User: The target is 6-carboxy-5,6,7,8-tetrahydropterin synthase from Planctomycetota, and the binder is a nanobody.

Target: MFTITVQSTFSAAHALSIAGQKETLHGHDFVTTVEIQGDRLDQDGLVCDFHTAKAALEAILDEFNNSNLNEIGPFNQPAGGINPTAENIAKYIYSEMHSRLDAALEPHAKVTAVSVTESPGCATTYRP

Starting nanobody: QVQLVESGGGLVQPGGSLRLSCVASGFSESTEAPIYMGWFRQAPGKEREGLSRIGMTRFGRTSYSDSVKGRFTISRDNAKNTVYLQMNSLKPEDTAVYYCARRVRNLRTGEKELYWGQGTQVTVSS

Folding the sequences together gives this model.
């Protein structure tokens, strides 16, 4: 089994609601790492081209970059937004990476994890 | 082949409204990752000005320039690969050629690319 990783960063602000109390809005440089795994290689000997994987990730992160996460989807939806925690950010990015890459990866490989580092030493990993 | 085709331009009186449409075709998810679609305009003798954009994730973040905020609304219909610009309270200063644009990342190079439509004329005059 082969695993590849791609990583990129976005800068955004968020204010979390914890124990019924909303934090003051504050910013982070979020580091995002995506894992892609496959048992077999494609015709070029790859699980996935690193440029393809990184470009897909960066296209998703471009929407978050230089934003207040509380004001954008999925965190601000009228039917009930979700707290923009590292956990929910990682899960969302996984869903978007899966949607964008599934046709290129199927059936030999898949997106297997998304990790979001909010600050040094503080990271969350989502594995579906 | 990638194409963006604008429609809905024309002549309108001050205070009037127009709705522009942009139909996107020829895109491949295997070769590009979309970032946003947006609207620009260019009046004679002026630089092209960004007006509004909408993100291409399912929740689509919108943004507006100060010159049009509150008067113009961007929206999209993903089933039709179409983006709209609803323009209300039009002023003579809004007279320009209006361009649809699509921002993507090339999946082979990782570089950002910008595609343009042909433009549609909007004239606001008595």

Where do they meet?

Model: On a mostly helical surface, where target A55, A56 and A59 lie beside acidic E58, D62 and E63. The site extends to target Y92, E96, R100 and a loop around G73. All structures and binding changes here are computed predictions, not observations. Numbering runs sequentially along each chain, following no antibody scheme.

User: What does L114D do in the nanobody's CDR3?

Model: It is predicted to be harmful. L114 has no lasting target contact, yet the mutant cannot be placed reliably, so contacts don't explain the loss. The starting design remains the incumbent, the best so far, on which each mutant is built and judged.

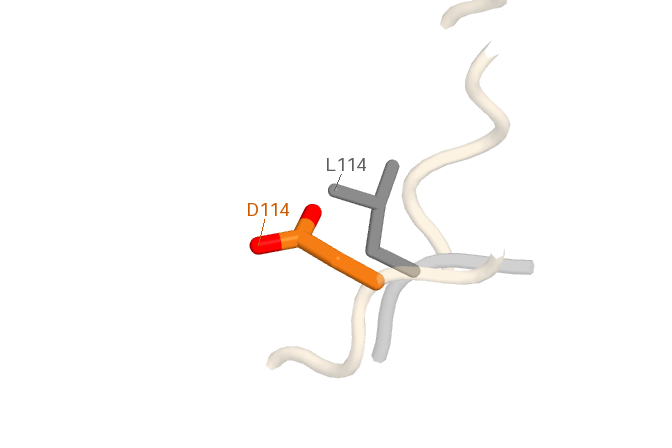
L114D has no target residue close enough to draw; close-ups show old side chains gray, new ones orange and target residues blue. Here and below, any dashes link polar atoms that lie close in one sampled model; the text counts only contacts that most of the models share.

User: And I35H/G60Y/L107M, spanning all three CDRs?

Model: The prediction is very harmful. Binder I35 rests on target A59 and D62, G60 grazes target E63, and L107 hydrogen-bonds through its backbone to target T52 while covering A55 and A56. The mutant has no dependable pose, and no single substitution can be blamed.

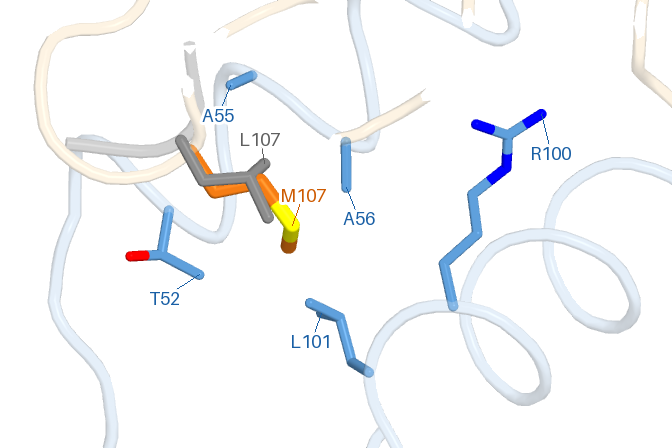
L107M with target T52, A55 and A56.

User: What about G55H in CDR2?

Model: G55H is predicted to be helpful and joins the incumbent. Glycine hardly reaches target E63, whereas histidine lies against both D62 and E63. Filling that space with a polar ring probably outweighs the loss of binder T57's backbone hydrogen bond to E63.

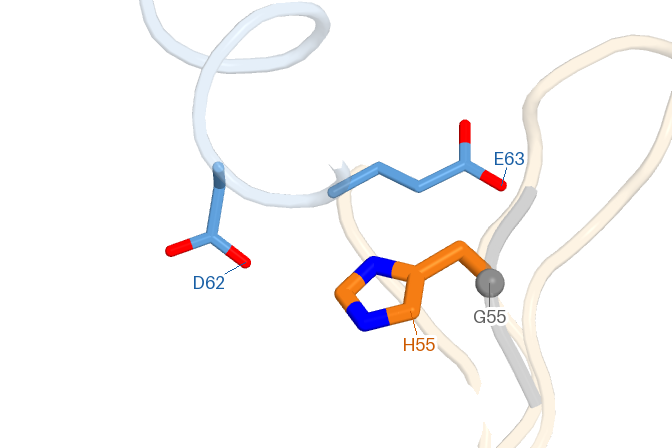
G55H with target D62 and E63.

User: Histidine nearby, with T57H?

Model: That is expected to be very harmful. Threonine hydrogen-bonds to target E63 and nestles against E63 and E96. With histidine, the nanobody's placement becomes uncertain, perhaps because the ring is too large.

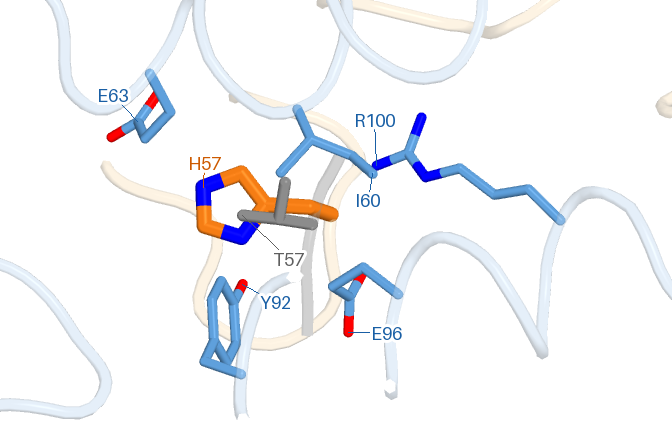
T57H with target E63, Y92 and E96.

User: How does A33F/R58L fare?

Model: It comes out as very harmful in the prediction. In CDR1, phenylalanine replaces glancing contacts with packing against target T52, A55, A56, R100 and L101. In CDR2, leucine forfeits arginine's hydrogen bond to target S95 and salt bridge to E96. Either crowding or lost polar bonds could be responsible.

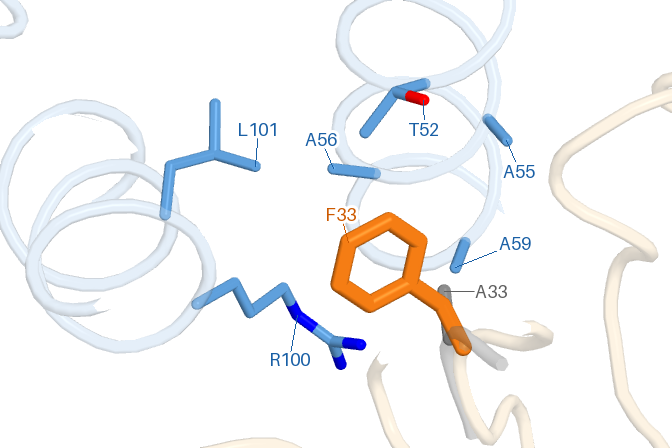
A33F with target T52, A55, A56, R100 and L101.

User: And F59N in CDR2?

Model: A harmful effect is predicted. Phenylalanine lies against target G73, P74 and Y92. Asparagine gains hydrogen bonds to target E63 and the G73 backbone but loses P74, apparently a poor trade in this design.

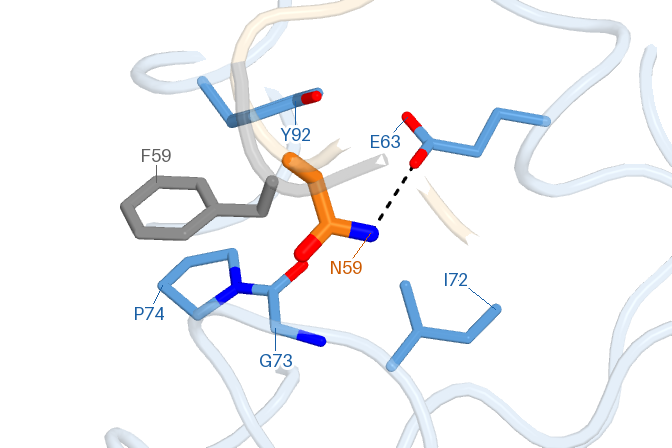
F59N with target E63, G73, P74 and Y92.

User: What about H55F/T57I/L107Y?

Model: Together they are predicted to be very harmful, with no trustworthy pose. Two polar side chains facing target E63 turn hydrophobic, sacrificing the threonine hydroxyl, while a bulkier ring replaces the leucine beside target T52. Their effects cannot be separated.

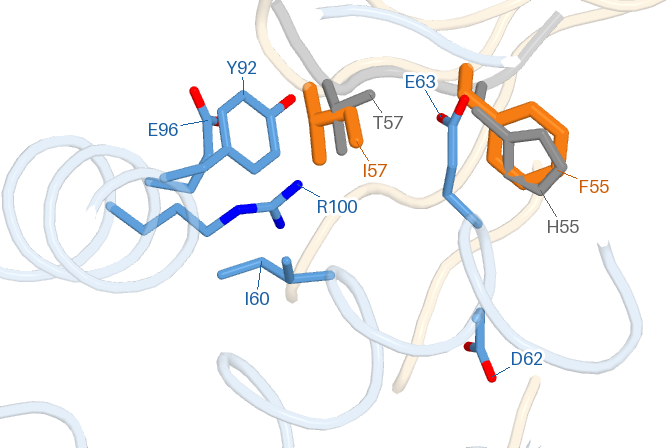
T57I and H55F with target D62, E63, Y92 and E96.

User: And T57R/R108L?

Model: This pair is also computed to be very harmful, leaving the placement unresolved. Binder R108, in CDR3, only brushes target H51, so suspicion falls on T57R. Arginine's charge should suit target E63 and E96, but its length may not fit.

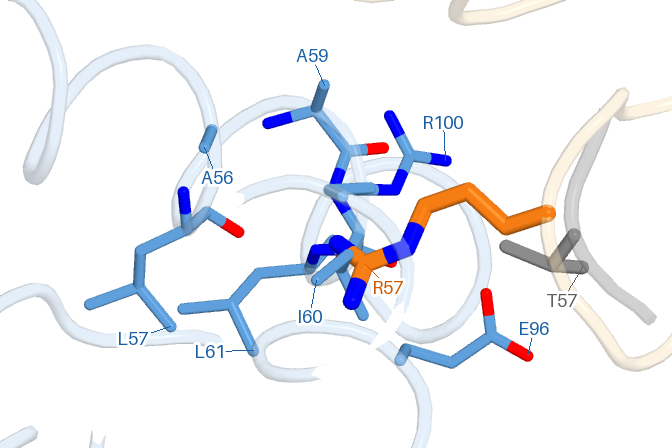
T57R, overlaid on the earlier design's pose, with target A59, I60, E96 and R100.

User: What does L107I do?

Model: It is predicted to be harmless, with no real gain, so the incumbent stays. Isoleucine keeps contact with target T52 and A55 and adds H51, but the backbone hydrogen bonds to T52 disappear. Gains and losses may cancel.

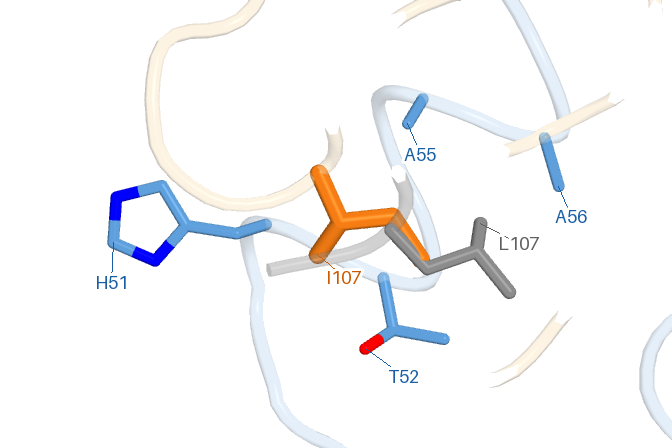
L107I with target H51, T52, A55 and A56.

User: And F59Y/L107I?

Model: The pair is predicted to be helpful, and both carry forward. Tyrosine retains the ring's contacts with target G73, P74 and Y92 and adds Q77, a plausible partner for its polar tip. Isoleucine behaves as before. Since L107I alone is neutral, F59Y appears to supply the gain, at least alongside it.

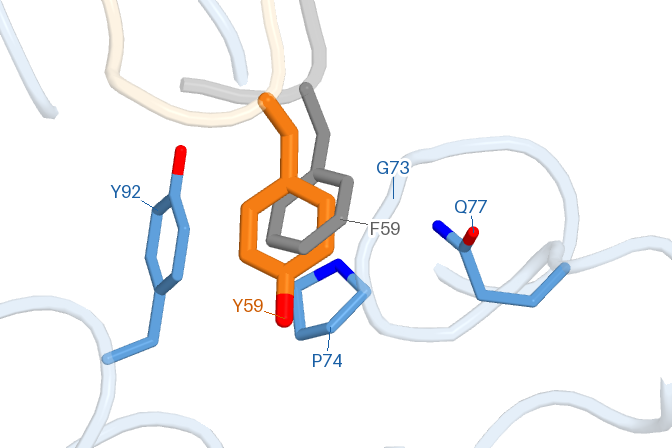
F59Y with target G73, P74, Q77 and Y92.

User: How about M56E/R103A/R105Y?

Model: Helpful, according to the prediction, so all three enter the incumbent. In CDR2, position 56 keeps its backbone hydrogen bond to target R100. In CDR3, position 103 has no stable contact either way, while Y105 gives up salt bridges to target E58 and D62 and lies across A55, E58 and A59. Target D62 gains a hydrogen bond from binder H55 and a salt bridge from binder K112. That rearrangement may compensate, but no substitution earns individual credit.

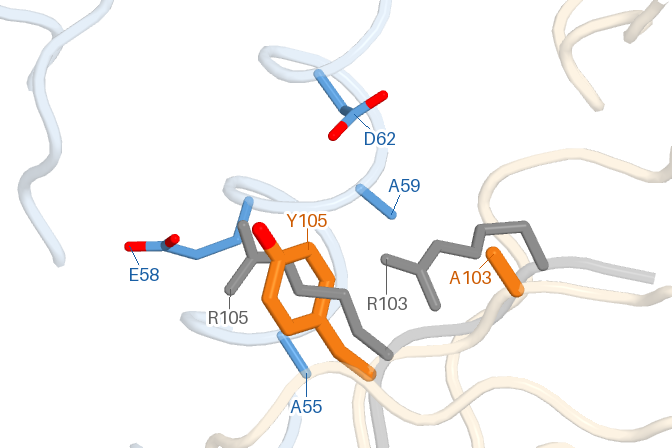
R105Y and R103A with target A55, E58, A59 and D62.

User: What happens with A33W/P34V/I107H?

Model: The modelled effect is very harmful. Tryptophan touches much more target surface than alanine, but binder positions 34 and 56 lose backbone hydrogen bonds to target R100, and binder R58 loses its own to target E96. Histidine also drops isoleucine's contact with target H51. The altered CDR1 may displace the neighboring loop.

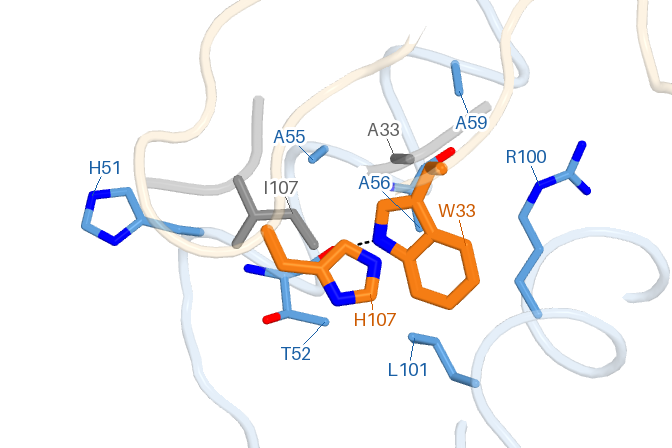
A33W and I107H with target H51, T52, A55 and R100.

User: And Y105K?

Model: Y105K is predicted to be helpful and is kept. Lysine loses tyrosine's contact with target A59 but stays against A55 and E58, restoring a salt bridge to E58. Binder R108 also gains a salt bridge to target D49 and contact with H51. Better charge pairing is the likely reason.

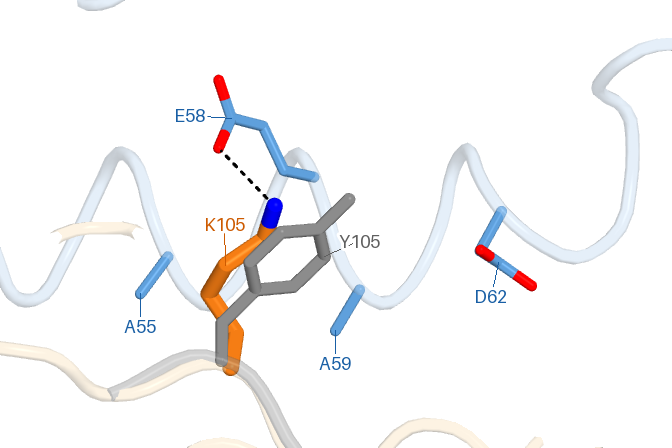
Y105K with target A55, E58, A59 and D62.

User: What about T57W?

Model: It is expected to be very harmful. Threonine now hydrogen-bonds to target E63 and Y92, while tryptophan yields no reliable pose. Again, this spot seems to need a small side chain with a hydroxyl.

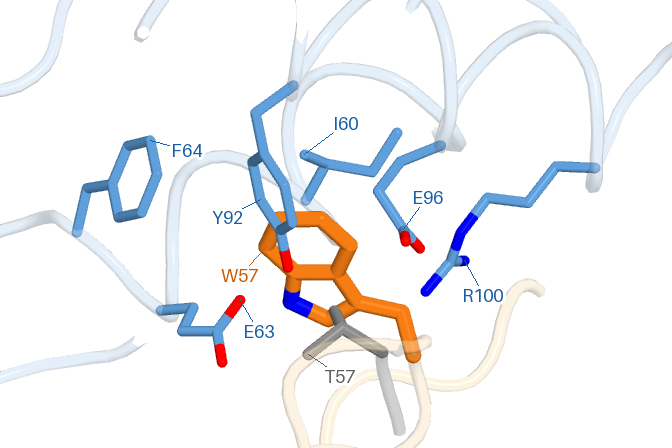
T57W, overlaid on the earlier design's pose, with target E63, Y92 and E96.

User: And G60N/K112R?

Model: This mutant is predicted to be very harmful. Position 60 loses only a faint touch on target E63, and arginine preserves lysine's salt bridge to target D62, so contacts explain little. CDR2 may need glycine's flexibility, though that substitution is not isolated.

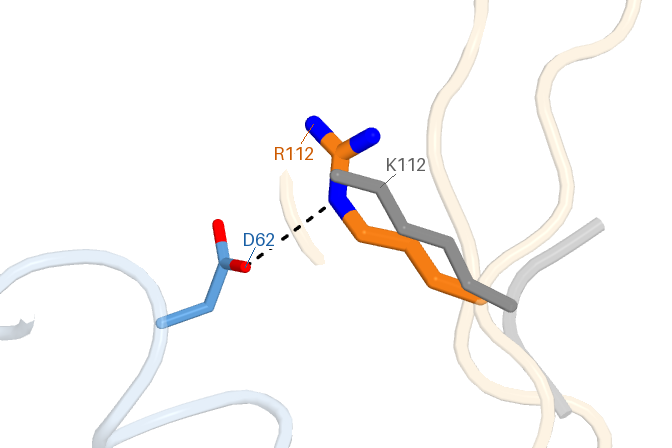
K112R with target D62.

User: What does Y59N do?

Model: Here the prediction is harmless, about level with the incumbent, which keeps tyrosine. Asparagine trades contact with target P74 and Q77 for hydrogen bonds to E63 and the G73 backbone. The same bonds accompany a loss in F59N, so the trade's value seems to depend on the surrounding design.

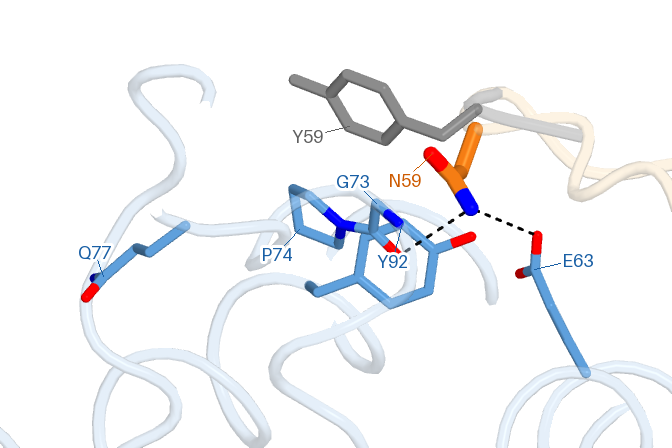
Y59N with target E63, G73, P74, Q77 and Y92.

User: And A33M/R108N?

Model: It is computed to be harmless but no better, and is not kept. Methionine extends alanine's contact from target A55 to A56, while asparagine loses the salt bridge to target D49 and most contact with H51. These may offset each other, or both may matter little.

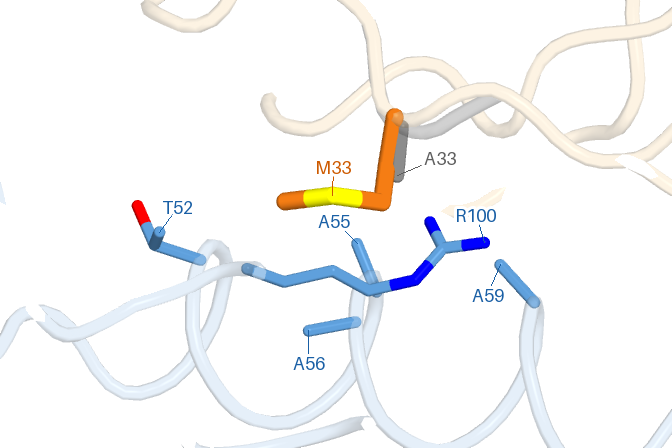
A33M with target T52, A55, A56 and A59.

User: Which design is best overall?

Model: The incumbent carrying G55H/M56E/F59Y/R103A/R105K/L107I. It is predicted to bind far better than the start, with a confidently modelled interface.

Final nanobody: QVQLVESGGGLVQPGGSLRLSCVASGFSESTEAPIYMGWFRQAPGKEREGLSRIHETRYGRTSYSDSVKGRFTISRDNAKNTVYLQMNSLKPEDTAVYYCARAVKNIRTGEKELYWGQGTQVTVSS

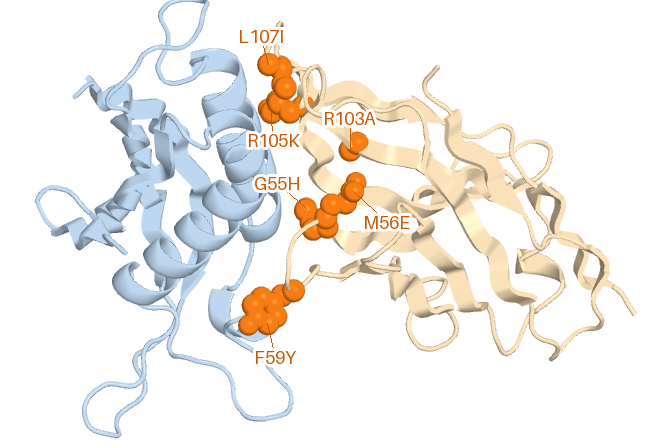
The final complex, with the target pale blue, the binder pale orange and side chains that differ from the start as orange spheres.

User: What does this target want from a binder?

Model: The predictions favor polar partners of the right size for its acidic helix. In CDR2, that means histidine at 55 against target D62 and E63, and especially threonine at 57, bonding to target E63 and Y92. In CDR3, lysines at 105 and 112 pair with target E58 and D62. Tyrosine at binder 59 suits the target's P74 loop, although asparagine can match it in one setting, and leucine or isoleucine at binder 107 suits target T52.

They also favor preserving the backbone hydrogen bonds from binder 34 and 56 to target R100, and from binder 58 to target E96. They disfavor larger residues at binder 57 and aspartate at 114. Aromatic rings at binder 33 and replacements for G60 look risky too, though that evidence comes only from combined substitutions.